# Designing a minibinder for an alphaproteobacterial mobilization protein

The target is a mobilization protein from Alphaproteobacteria.

Target sequence: MADQPTNLDTHRGMAAQKATDLRRLRSEVEADQDALRTRQTELEDLLAAAPATDWPEAGAKARYLLGLLAQSLDASDLRRRRLIDRVLADFDHLLDKSTDD

Starting binder sequence: SEEIKEAIEGIELAEEMIELLIDILKEEGVPEEDIKEVFKAYKKLIKGEISAEELVKFLKKKGGDYYPYFLLIIALMEVMDHAIAEIKKLKAQ

A model of the two together, with the target as the first chain:
């Protein structure tokens, strides 16, 4: 019992330190995840920008980028979404015809 | 032939989408001169005068939030050029 008040204060201090350490670790993990996501985006940008070698590759790249753009549109901009979705559907139809027929 | 027909359809779709993207950029207040610089950058890329990395850096600096529209315009220009080249190749057979 002689160390109980000091022991309780030590346990509260260790719990507070552990909670602070866990918050710091979460922030570091989140920062690392953000950095990896950024690096992935940069690589995808470079692959998209690199010249295609033939017509099917160019079409697939354009379709992919068009799909990304459609996903990024403001949900309230229905006019632009509808126009882009229509062109996207036409691109999908063309690419399926080119690969299957 | 069916392959030539498909390439022509690709050119028409790419042109339609480019026109739509340009209209969107103008609605957002992007100067027409900045859009012209995108086409110039594409020509430099296909001539080998700049790398894909240099192109991406240029497009991000010029476009800011509208960078994805610029990159897509370039991809669509590439579709048109390759489709034209495919038509010429097929007609030479």
């Amino acid at each position: 019992m002689a160390d109980q008040p000091t022991n309780l204060d030590t346990h509260r201090g260790m719990a507070a330190q552990k909670a602070t350490d866990l918050r710091r670790l979460r922030s570091e993990v989140e920062a690392d995840q953000d950095a990896l996501r950024t690096r992935q985006t940069e690589l995808e940008d470079l692959l998209a920008a690199a010249p295609a070698t033939d017509w099917p590759e160019a079409g697939a790249k354009a379709r992919y980028l068009l799909g990304l753009l459609a996903q990024s549109l403001d949900a309230s901009d229905l006019r632009r979404r509808r126009l882009i979705d229509r062109v996207l559907a036409d691109f999908d139809h063309l690419l399926d015809k080119s690969t299957d027929d | 032939s069916e392959e030539i027909k498909e390439a022509i359809e690709g050119i028409e779709l790419a042109e339609e989408m480019i026109e739509l993207l340009i209209d969107i950029l103008k609605e957002e207040g992007v100067p027409e001169e900045d859009i012209k610089e995108v086409f110039k950058a594409y020509k430099k890329l296909i001539k080998g005068e700049i790398s894909a990395e240099e192109l991406v850096k240029f497009l991000k600096k010029k476009g800011g939030d509208y960078y994805p529209y610029f990159l897509l315009i370039i991809a669509l220009m590439e579709v048109m050029d390759h489709a034209i080249a495919e038509i010429k190749k097929l007609k030479a057979q």

Every structure and binding effect described here is a computational prediction, not a measurement.

## Variant 1

Q: In the starting binder, Met17 rests against target Leu66, Ile84 and Val87, Glu53 touches target Leu46, and Tyr67 hydrogen-bonds to target Asp45. Do Met17Lys, Glu53Lys and Tyr67Trp make the binder stick better?

A: No, predicted binding is far worse, and the starting design remains the incumbent. The variant has no reliable placement on the target. Burying a charged lysine among hydrophobic side chains is a plausible cause, although the other changes may contribute.

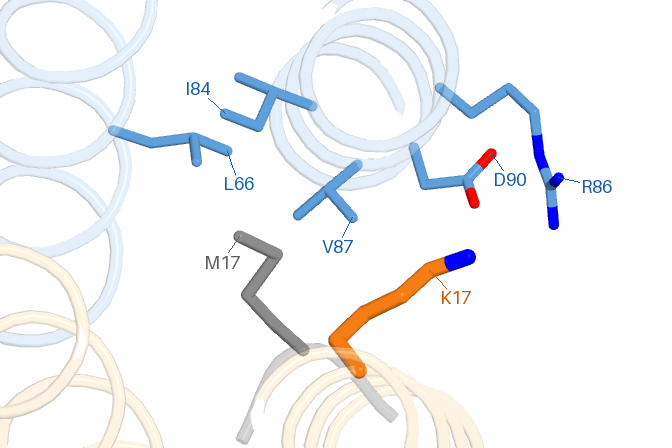
Met17Lys, with the old side chain in gray, the new one in orange, and target residues including Leu66, Ile84 and Val87 in blue. Only one of the repeated predictions is pictured each time, with dashes for its possible hydrogen bonds; the discussion ignores those that don't recur across predictions.

## Variant 2

Q: Binder Glu6 touches target Lys97, Val79 sits against target Trp55 and Ala58, and Met77 makes no lasting target contact. What is the predicted binding consequence of Glu6Lys, Met77Gly and Val79Phe?

A: None. The incumbent stays. Lys6 moves to target Leu94, while Phe79 keeps the valine's partners and adds target Gly59 and Phe91. Glycine tends to destabilize helices, so Met77Gly may offset the extra packing.

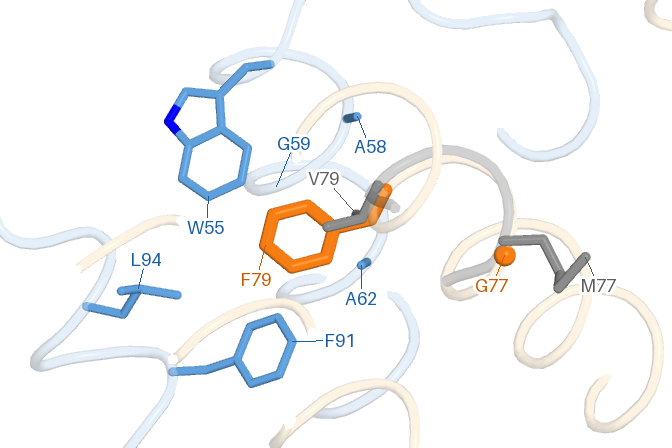
Val79Phe and Met77Gly, shown with target Trp55, Ala58, Gly59 and Phe91.

## Variant 3

Q: Binder Glu6 again starts beside target Lys97, and Val79 beside target Trp55 and Ala58. Are Glu6Lys and Val79Phe, with Met77 retained, enhancing, neutral or detrimental?

A: Enhancing, by prediction, and this becomes the incumbent. Phe79 spans target Trp55, Ala58, Gly59 and Phe91, probably filling that hydrophobic patch better than valine. Lys6 lies against target Trp55 and Leu94 and hydrogen-bonds to the backbone of target Asp96. The two changes share the credit. Since variant 2 differs only by Met77Gly, a residue outside the interface evidently can erase a gain.

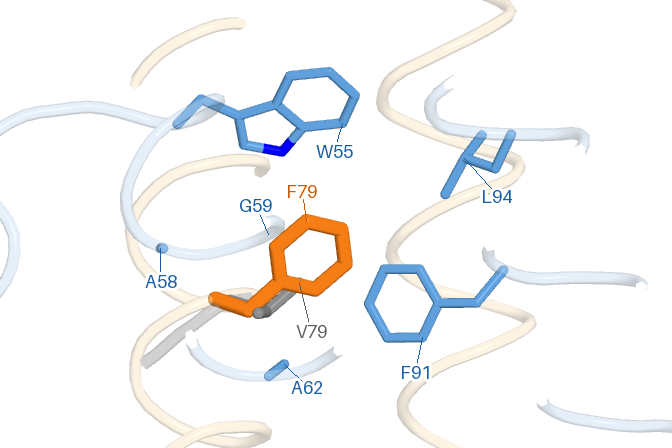
Val79Phe beside target Trp55, Ala58, Gly59 and Phe91.

## Variant 4

Q: Binder Lys6 and Phe79 both touch target Trp55, while Leu13 covers target Asp90 and Phe91. Before Lys6Glu, Leu13Asp and Phe79Leu go on an order sheet, does the combination hurt binding?

A: Yes, predicted binding suffers, so the incumbent stays. Glu6 forms a salt bridge with target Lys97, and Asp13 forms one with target Arg86. However, Asp13 leaves target Phe91 and sits near the like charge of target Asp90, and Leu79 no longer reaches target Gly59. Repulsion and lost packing may outweigh the new bridges.

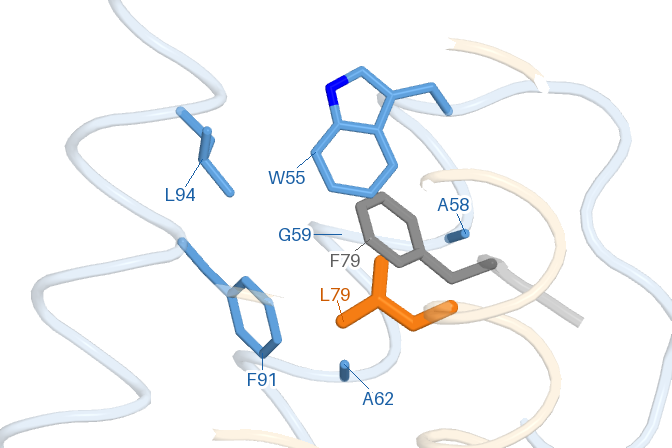
Phe79Leu beside target Trp55, Ala58, Gly59 and Phe91.

## Variant 5

Q: Binder Glu78 touches target Pro51 and Ala52, hydrogen-bonds to the latter's backbone, and forms a salt bridge with target Lys61. Would a Glu78Val variant lose grip?

A: Yes, its modelled grip loosens sharply, and the change is dropped. No dependable binding arrangement emerges. Valine's side chain can make neither polar interaction, which suggests that the carboxylate anchors the binder to this target loop.

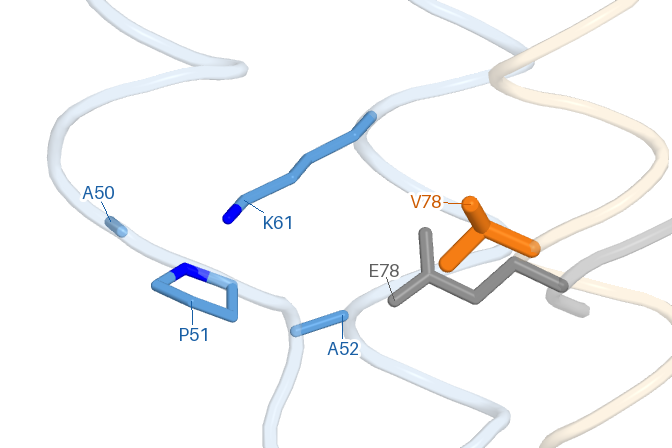
Glu78Val beside target Pro51, Ala52 and Lys61.

## Variant 6

Q: Binder Val56 touches target Asp45. Binder His82 hydrogen-bonds to the target's Ala52 backbone and contacts its Thr53, Asp54, Trp55 and Ala58. Do Val56His and His82Val leave binding better or worse than the incumbent's?

A: Far worse, in the prediction, so neither is kept. The complex is too uncertain to read contacts from. Valine at 82 would remove a polar partner for the same loop, but the bulkier histidine at 56 could also be responsible.

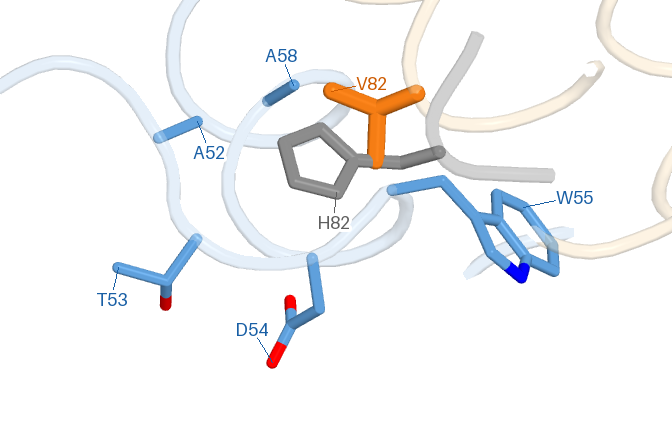
His82Val beside target Ala52, Thr53, Asp54 and Trp55.

## Variant 7

Q: Binder Pro68 only grazes target Leu69, while Glu78 and His82 both hydrogen-bond to the backbone of target Ala52. Do Pro68Asp, Glu78Asp and His82Asn make the binder stick better?

A: Yes, predicted binding improves, and all three enter the incumbent. Asp78 keeps the backbone hydrogen bond and touches target Pro51. Asn82 loses its hydrogen bond but stays against target Asp54, Trp55 and Ala58. Asp68 has no persistent partner. The contacts do not explain the gain, though they suggest that shorter polar side chains fit beside this loop.

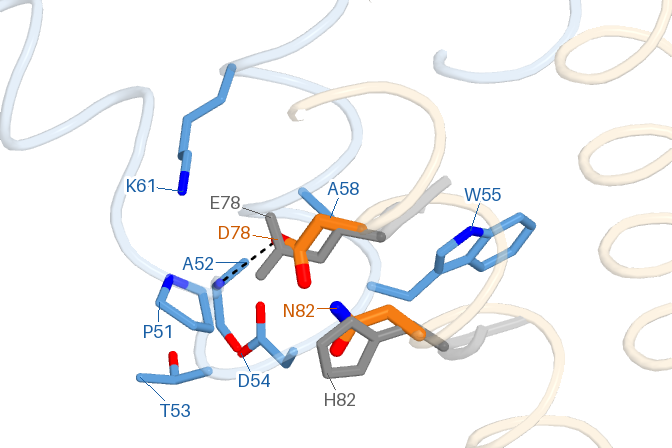
His82Asn and Glu78Asp beside target Pro51, Ala52, Trp55 and Lys61.

## Variant 8

Q: Binder Met17 now lies against target Leu66 and Val87. What verdict describes the predicted binding consequence of Met17Ala?

A: Improvement. This variant takes over as the incumbent. Ala17 merely brushes target Val87, but binder Leu20 gains target Ile84 and binder Leu71 gains target Ala48. Removing bulk may let the helices settle together more snugly, even though binder Glu16 ends up near the like-charged target Asp90.

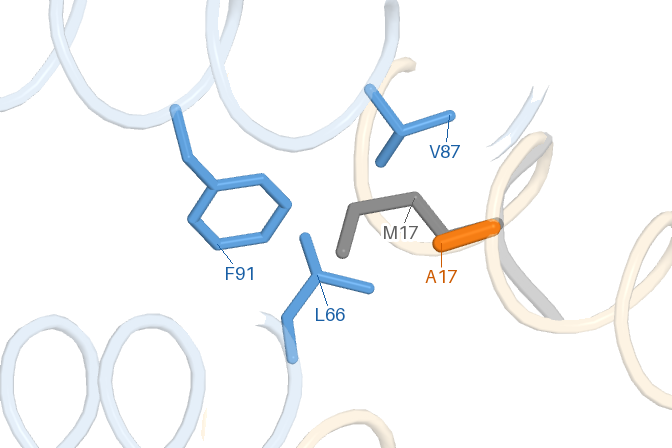
Met17Ala beside target Leu66, Val87 and Phe91.

## Variant 9

Q: Binder Leu20 nestles against target Leu83 and Ile84. Binder Asp78 holds the target loop at Pro51 and Ala52 and, in this incumbent, pairs with target Lys61. Is combining Leu20Lys and Asp78Ile enhancing, neutral or detrimental?

A: Strongly detrimental to predicted affinity, so the incumbent stands. The binder finds no convincing position. Lysine brings charge to a hydrophobic patch, and isoleucine removes the carboxylate as valine did in variant 5. Either could be enough.

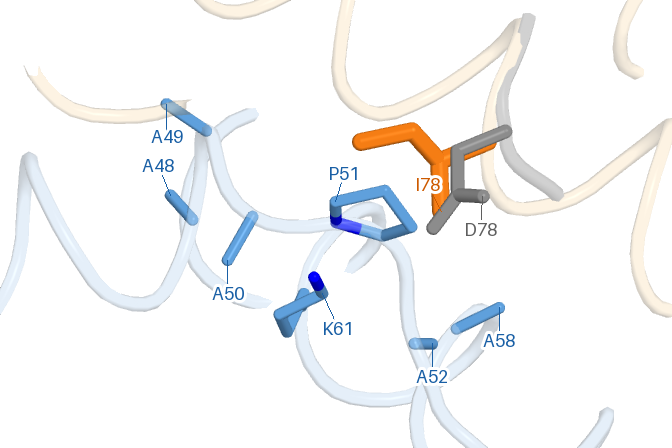
Asp78Ile, overlaid on the earlier design's pose, with target Pro51, Ala52 and Lys61.

## Variant 10

Q: The binder's own Ala52 touches target Ala49 and Ala50. Before ordering Ala52Pro, should we expect it to hurt binding?

A: No, it is predicted to be essentially neutral, and the incumbent keeps alanine. Proline touches the same two residues. Its ring often disrupts helices, but this spot in the binder's third helix seems to accommodate it.

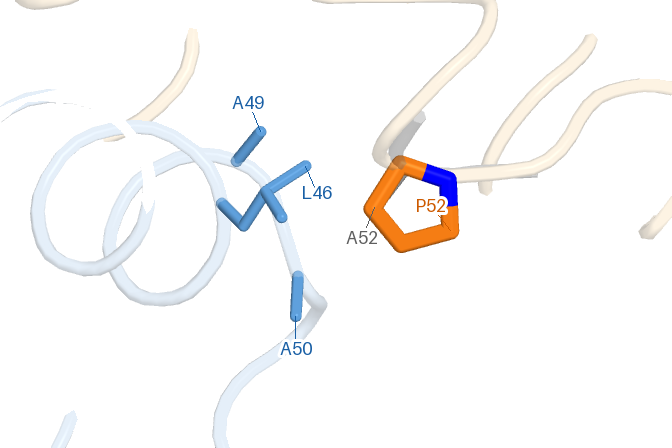
Binder Ala52Pro beside target Leu46, Ala49 and Ala50.

## Variant 11

Q: Binder Ile24 leans on target Arg80, and Tyr67 both touches and hydrogen-bonds to target Asp45. Would a variant with Ile24Gln and Tyr67Gly lose grip?

A: Yes, its computed grip loosens greatly, and it is set aside. Gln24 stays on target Arg80 and adds a hydrogen bond to it. Gly67 loses steady contact, and binder Leu71 comes away from target Ala48 and Ala49. Target Asp45 gains a salt bridge with binder Lys60 but also an acidic neighbour, binder Asp68. Trading a ring for flexible glycine is a likely cost, though it is not tested alone.

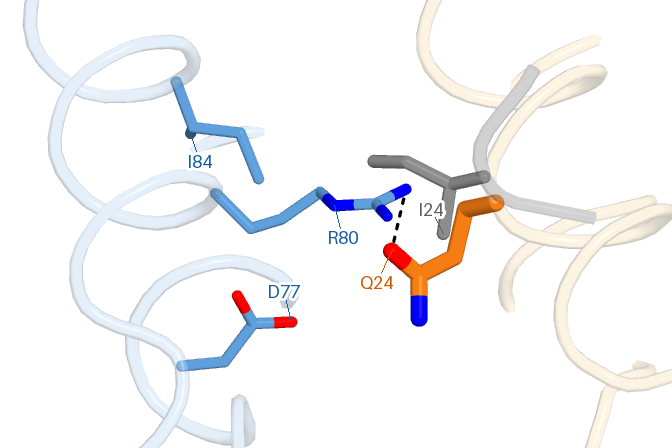
Ile24Gln beside target Asp77, Arg80 and Ile84.

## Variant 12

Q: Binder Asp78 engages target Pro51, Ala52 and Lys61, Phe79 fills the patch around target Trp55 and Phe91, and Asn82 meets target Asp54, Trp55 and Ala58. Do Asp78Ile, Phe79Leu and Asn82Phe leave binding better or worse?

A: Much worse, as modelled, and the incumbent holds. The binder shifts. Leu79 and Phe82 still reach target Trp55 and Ala58, but Ile78 lands on target Leu47, and several loop contacts disappear. Hydrophobic replacements probably lack the directional interactions that keep the binder in register.

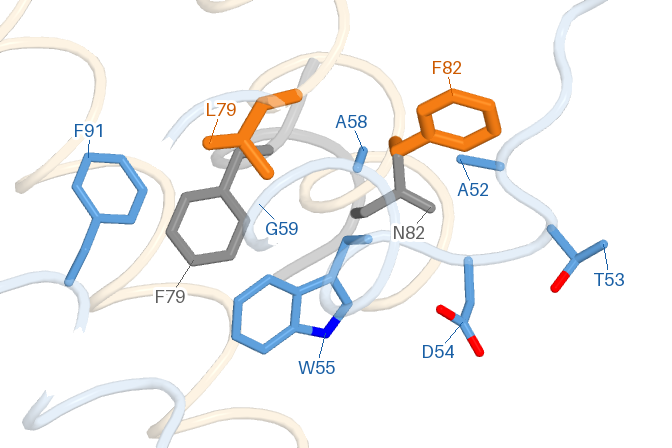
Phe79Leu and Asn82Phe beside target Asp54, Trp55, Ala58 and Phe91.

## Variant 13

Q: Binder Gly10 scarcely reaches target Trp55 and Leu94, Tyr67 hydrogen-bonds to target Asp45, and Met80 has no regular target partner. Do Gly10Ala, Tyr67Phe and Met80Lys make the binder stick better?

A: Yes, computed binding improves, giving a new incumbent. Ala10 settles on target Trp55, Phe67 stays against target Asp45 without the hydrogen bond, and Lys80 stays clear of the target. Binder Leu72 and Leu76 gain target Ala62, and binder Lys60 pairs with target Asp45. Alanine may both fill a gap and steady its helix, but the three contributions cannot be separated.

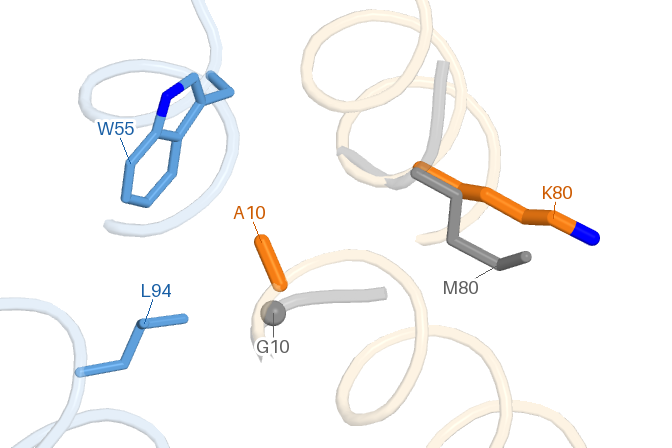
Gly10Ala and Met80Lys, shown with target Trp55 and Leu94.

## Variant 14

Q: Binder Ala52 still rests on target Ala49 and Ala50. What is the predicted binding consequence of Ala52Pro in this incumbent?

A: None. Alanine stays. Proline again keeps both partners, and an added contact between binder Lys6 and target Lys97 brings no evident benefit.

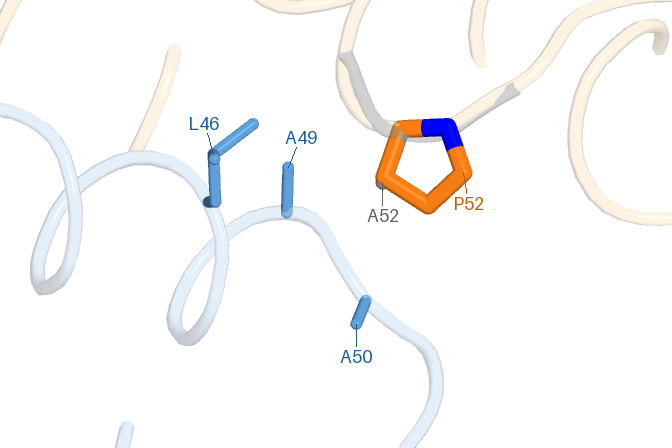
Binder Ala52Pro with target Leu46, Ala49 and Ala50.

## Variant 15

Q: Binder Glu16 sits near target Asp90, and both are negatively charged. Is Glu16Lys enhancing, neutral or detrimental?

A: Neutral for predicted affinity, so it is not carried forward. Lys16 does form a salt bridge with target Asp90. Water may screen these charges enough that neither repulsion nor attraction counts for much.

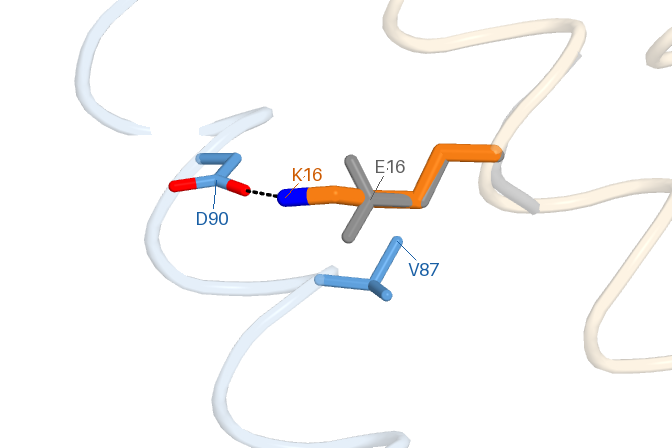
Glu16Lys beside target Val87 and Asp90.

## Variant 16

Q: Binder Ala7 skims target Trp55, Leu13 contacts target Asp90 and Phe91, and Tyr69 lies on target Leu69. If Ala7Gly, Leu13Ile and Tyr69Phe are ordered together, will binding suffer?

A: No, the prediction is essentially neutral, and the incumbent is unchanged. Ile13 keeps leucine's partners and adds target Leu94, Phe69 stays on target Leu69, and binder Gly7 and Ala83 lose touch with target Trp55. Small gains and losses may cancel.

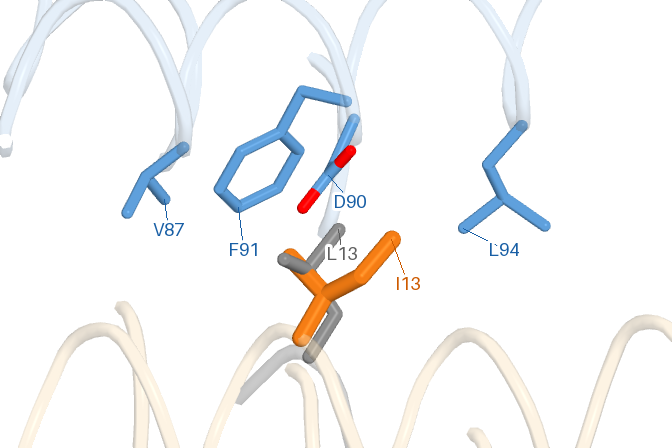
Leu13Ile beside target Asp90, Phe91 and Leu94.

## Variant 17

Q: Binder Glu16 neighbours target Asp90, Leu72 fits against target Ala62, Leu65 and Leu66, and Asp78 holds target Pro51 and Ala52. Would Glu16Lys, Leu72Trp and Asp78Glu cost the binder some grip?

A: Yes, its grip is expected to loosen, so the incumbent remains. Lys16 and Glu78 form salt bridges with target Asp90 and Lys61, respectively. Trp72 trades target Ala62 for Leu69, and contacts with target Leu46, Ala49 and Pro51 are lost. Since Glu16Lys is neutral alone, suspicion falls on the bulky tryptophan, the longer acid, or both.

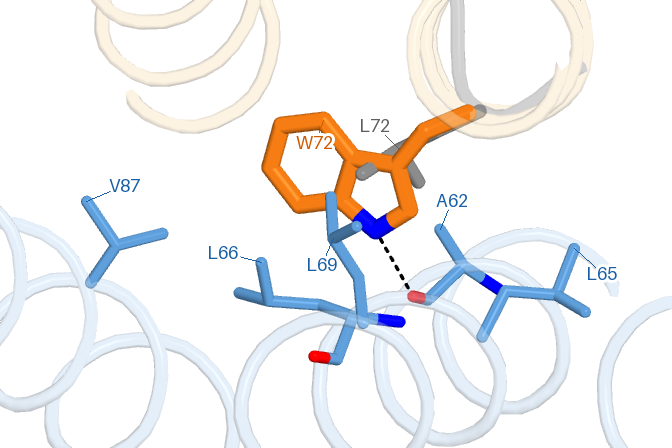
Leu72Trp beside target Ala62, Leu65, Leu66 and Leu69.

## Variant 18

Q: Binder Glu9 just reaches target Leu94, Tyr69 touches target Leu69, and Leu72 contacts target Ala62, Leu65 and Leu66. Do Glu9Asp, Tyr69Arg and Leu72Ile leave binding better or worse?

A: Neither; predicted binding looks about equal, and the incumbent stays. Asp9 remains peripheral, Arg69 still lies on target Leu69, and Ile72 meets target Leu65, Leu66 and Leu69. Isoleucine and the hydrocarbon stem of arginine probably preserve enough packing.

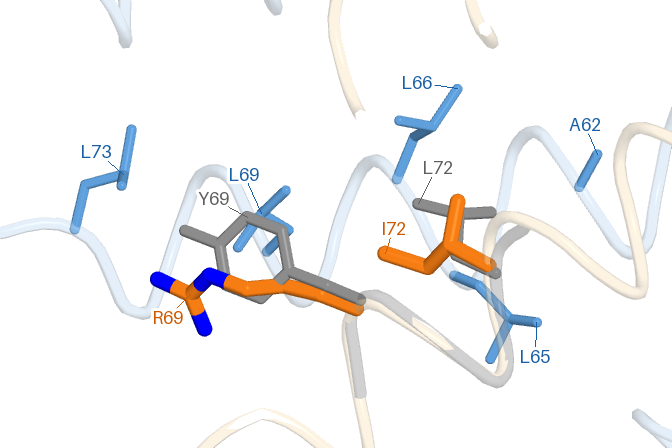
Leu72Ile and Tyr69Arg beside target Leu65, Leu66 and Leu69.

## What this target wants from a binder

The best design is variant 13, predicted to bind far better than the start. It carries Glu6Lys, Gly10Ala, Met17Ala, Tyr67Phe, Pro68Asp, Glu78Asp, Val79Phe, Met80Lys and His82Asn.

Final binder sequence: SEEIKKAIEAIELAEEAIELLIDILKEEGVPEEDIKEVFKAYKKLIKGEISAEELVKFLKKKGGDYFDYFLLIIALMDFKDNAIAEIKKLKAQ

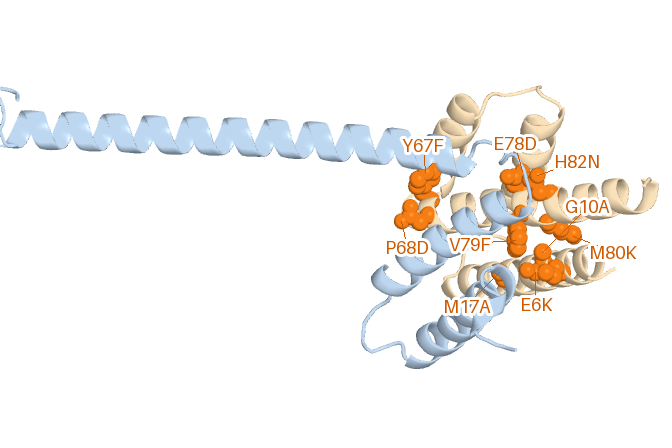
The final complex, with the target in pale blue, the binder in pale orange, and side chains that differ from the start as orange spheres.

The binder's first and fourth helices carry most of the interface, and the predictions favor a hydrophobic core with well-sized side chains. Binder Phe79, Ala10 and Lys6 gather around target Trp55, Leu13 and Leu76 meet target Phe91, and Leu20 covers target Leu83 and Ile84. Alanine is preferred to methionine at binder position 17, while 72 accommodates leucine or isoleucine.

Beside the target's Pro51 to Asp54 loop, the predictions favor polar side chains: an acid at binder position 78 that reaches the backbone of target Ala52, and asparagine or histidine at 82. Every variant with a hydrophobic residue at 78 fares far worse. Elsewhere, phenylalanine or tyrosine at binder position 67 suits target Asp45, and binder Glu27 and Glu28, never varied, complement the target's Arg79 and Arg80 patch.

The predictions also discourage charge at binder positions 13, 17 and 20, glycine at 67 and 77, and tryptophan at 72, although most of these warnings rest on combined changes. Extra salt bridges bring no clear predicted reward, so close packing and the loop anchor come first.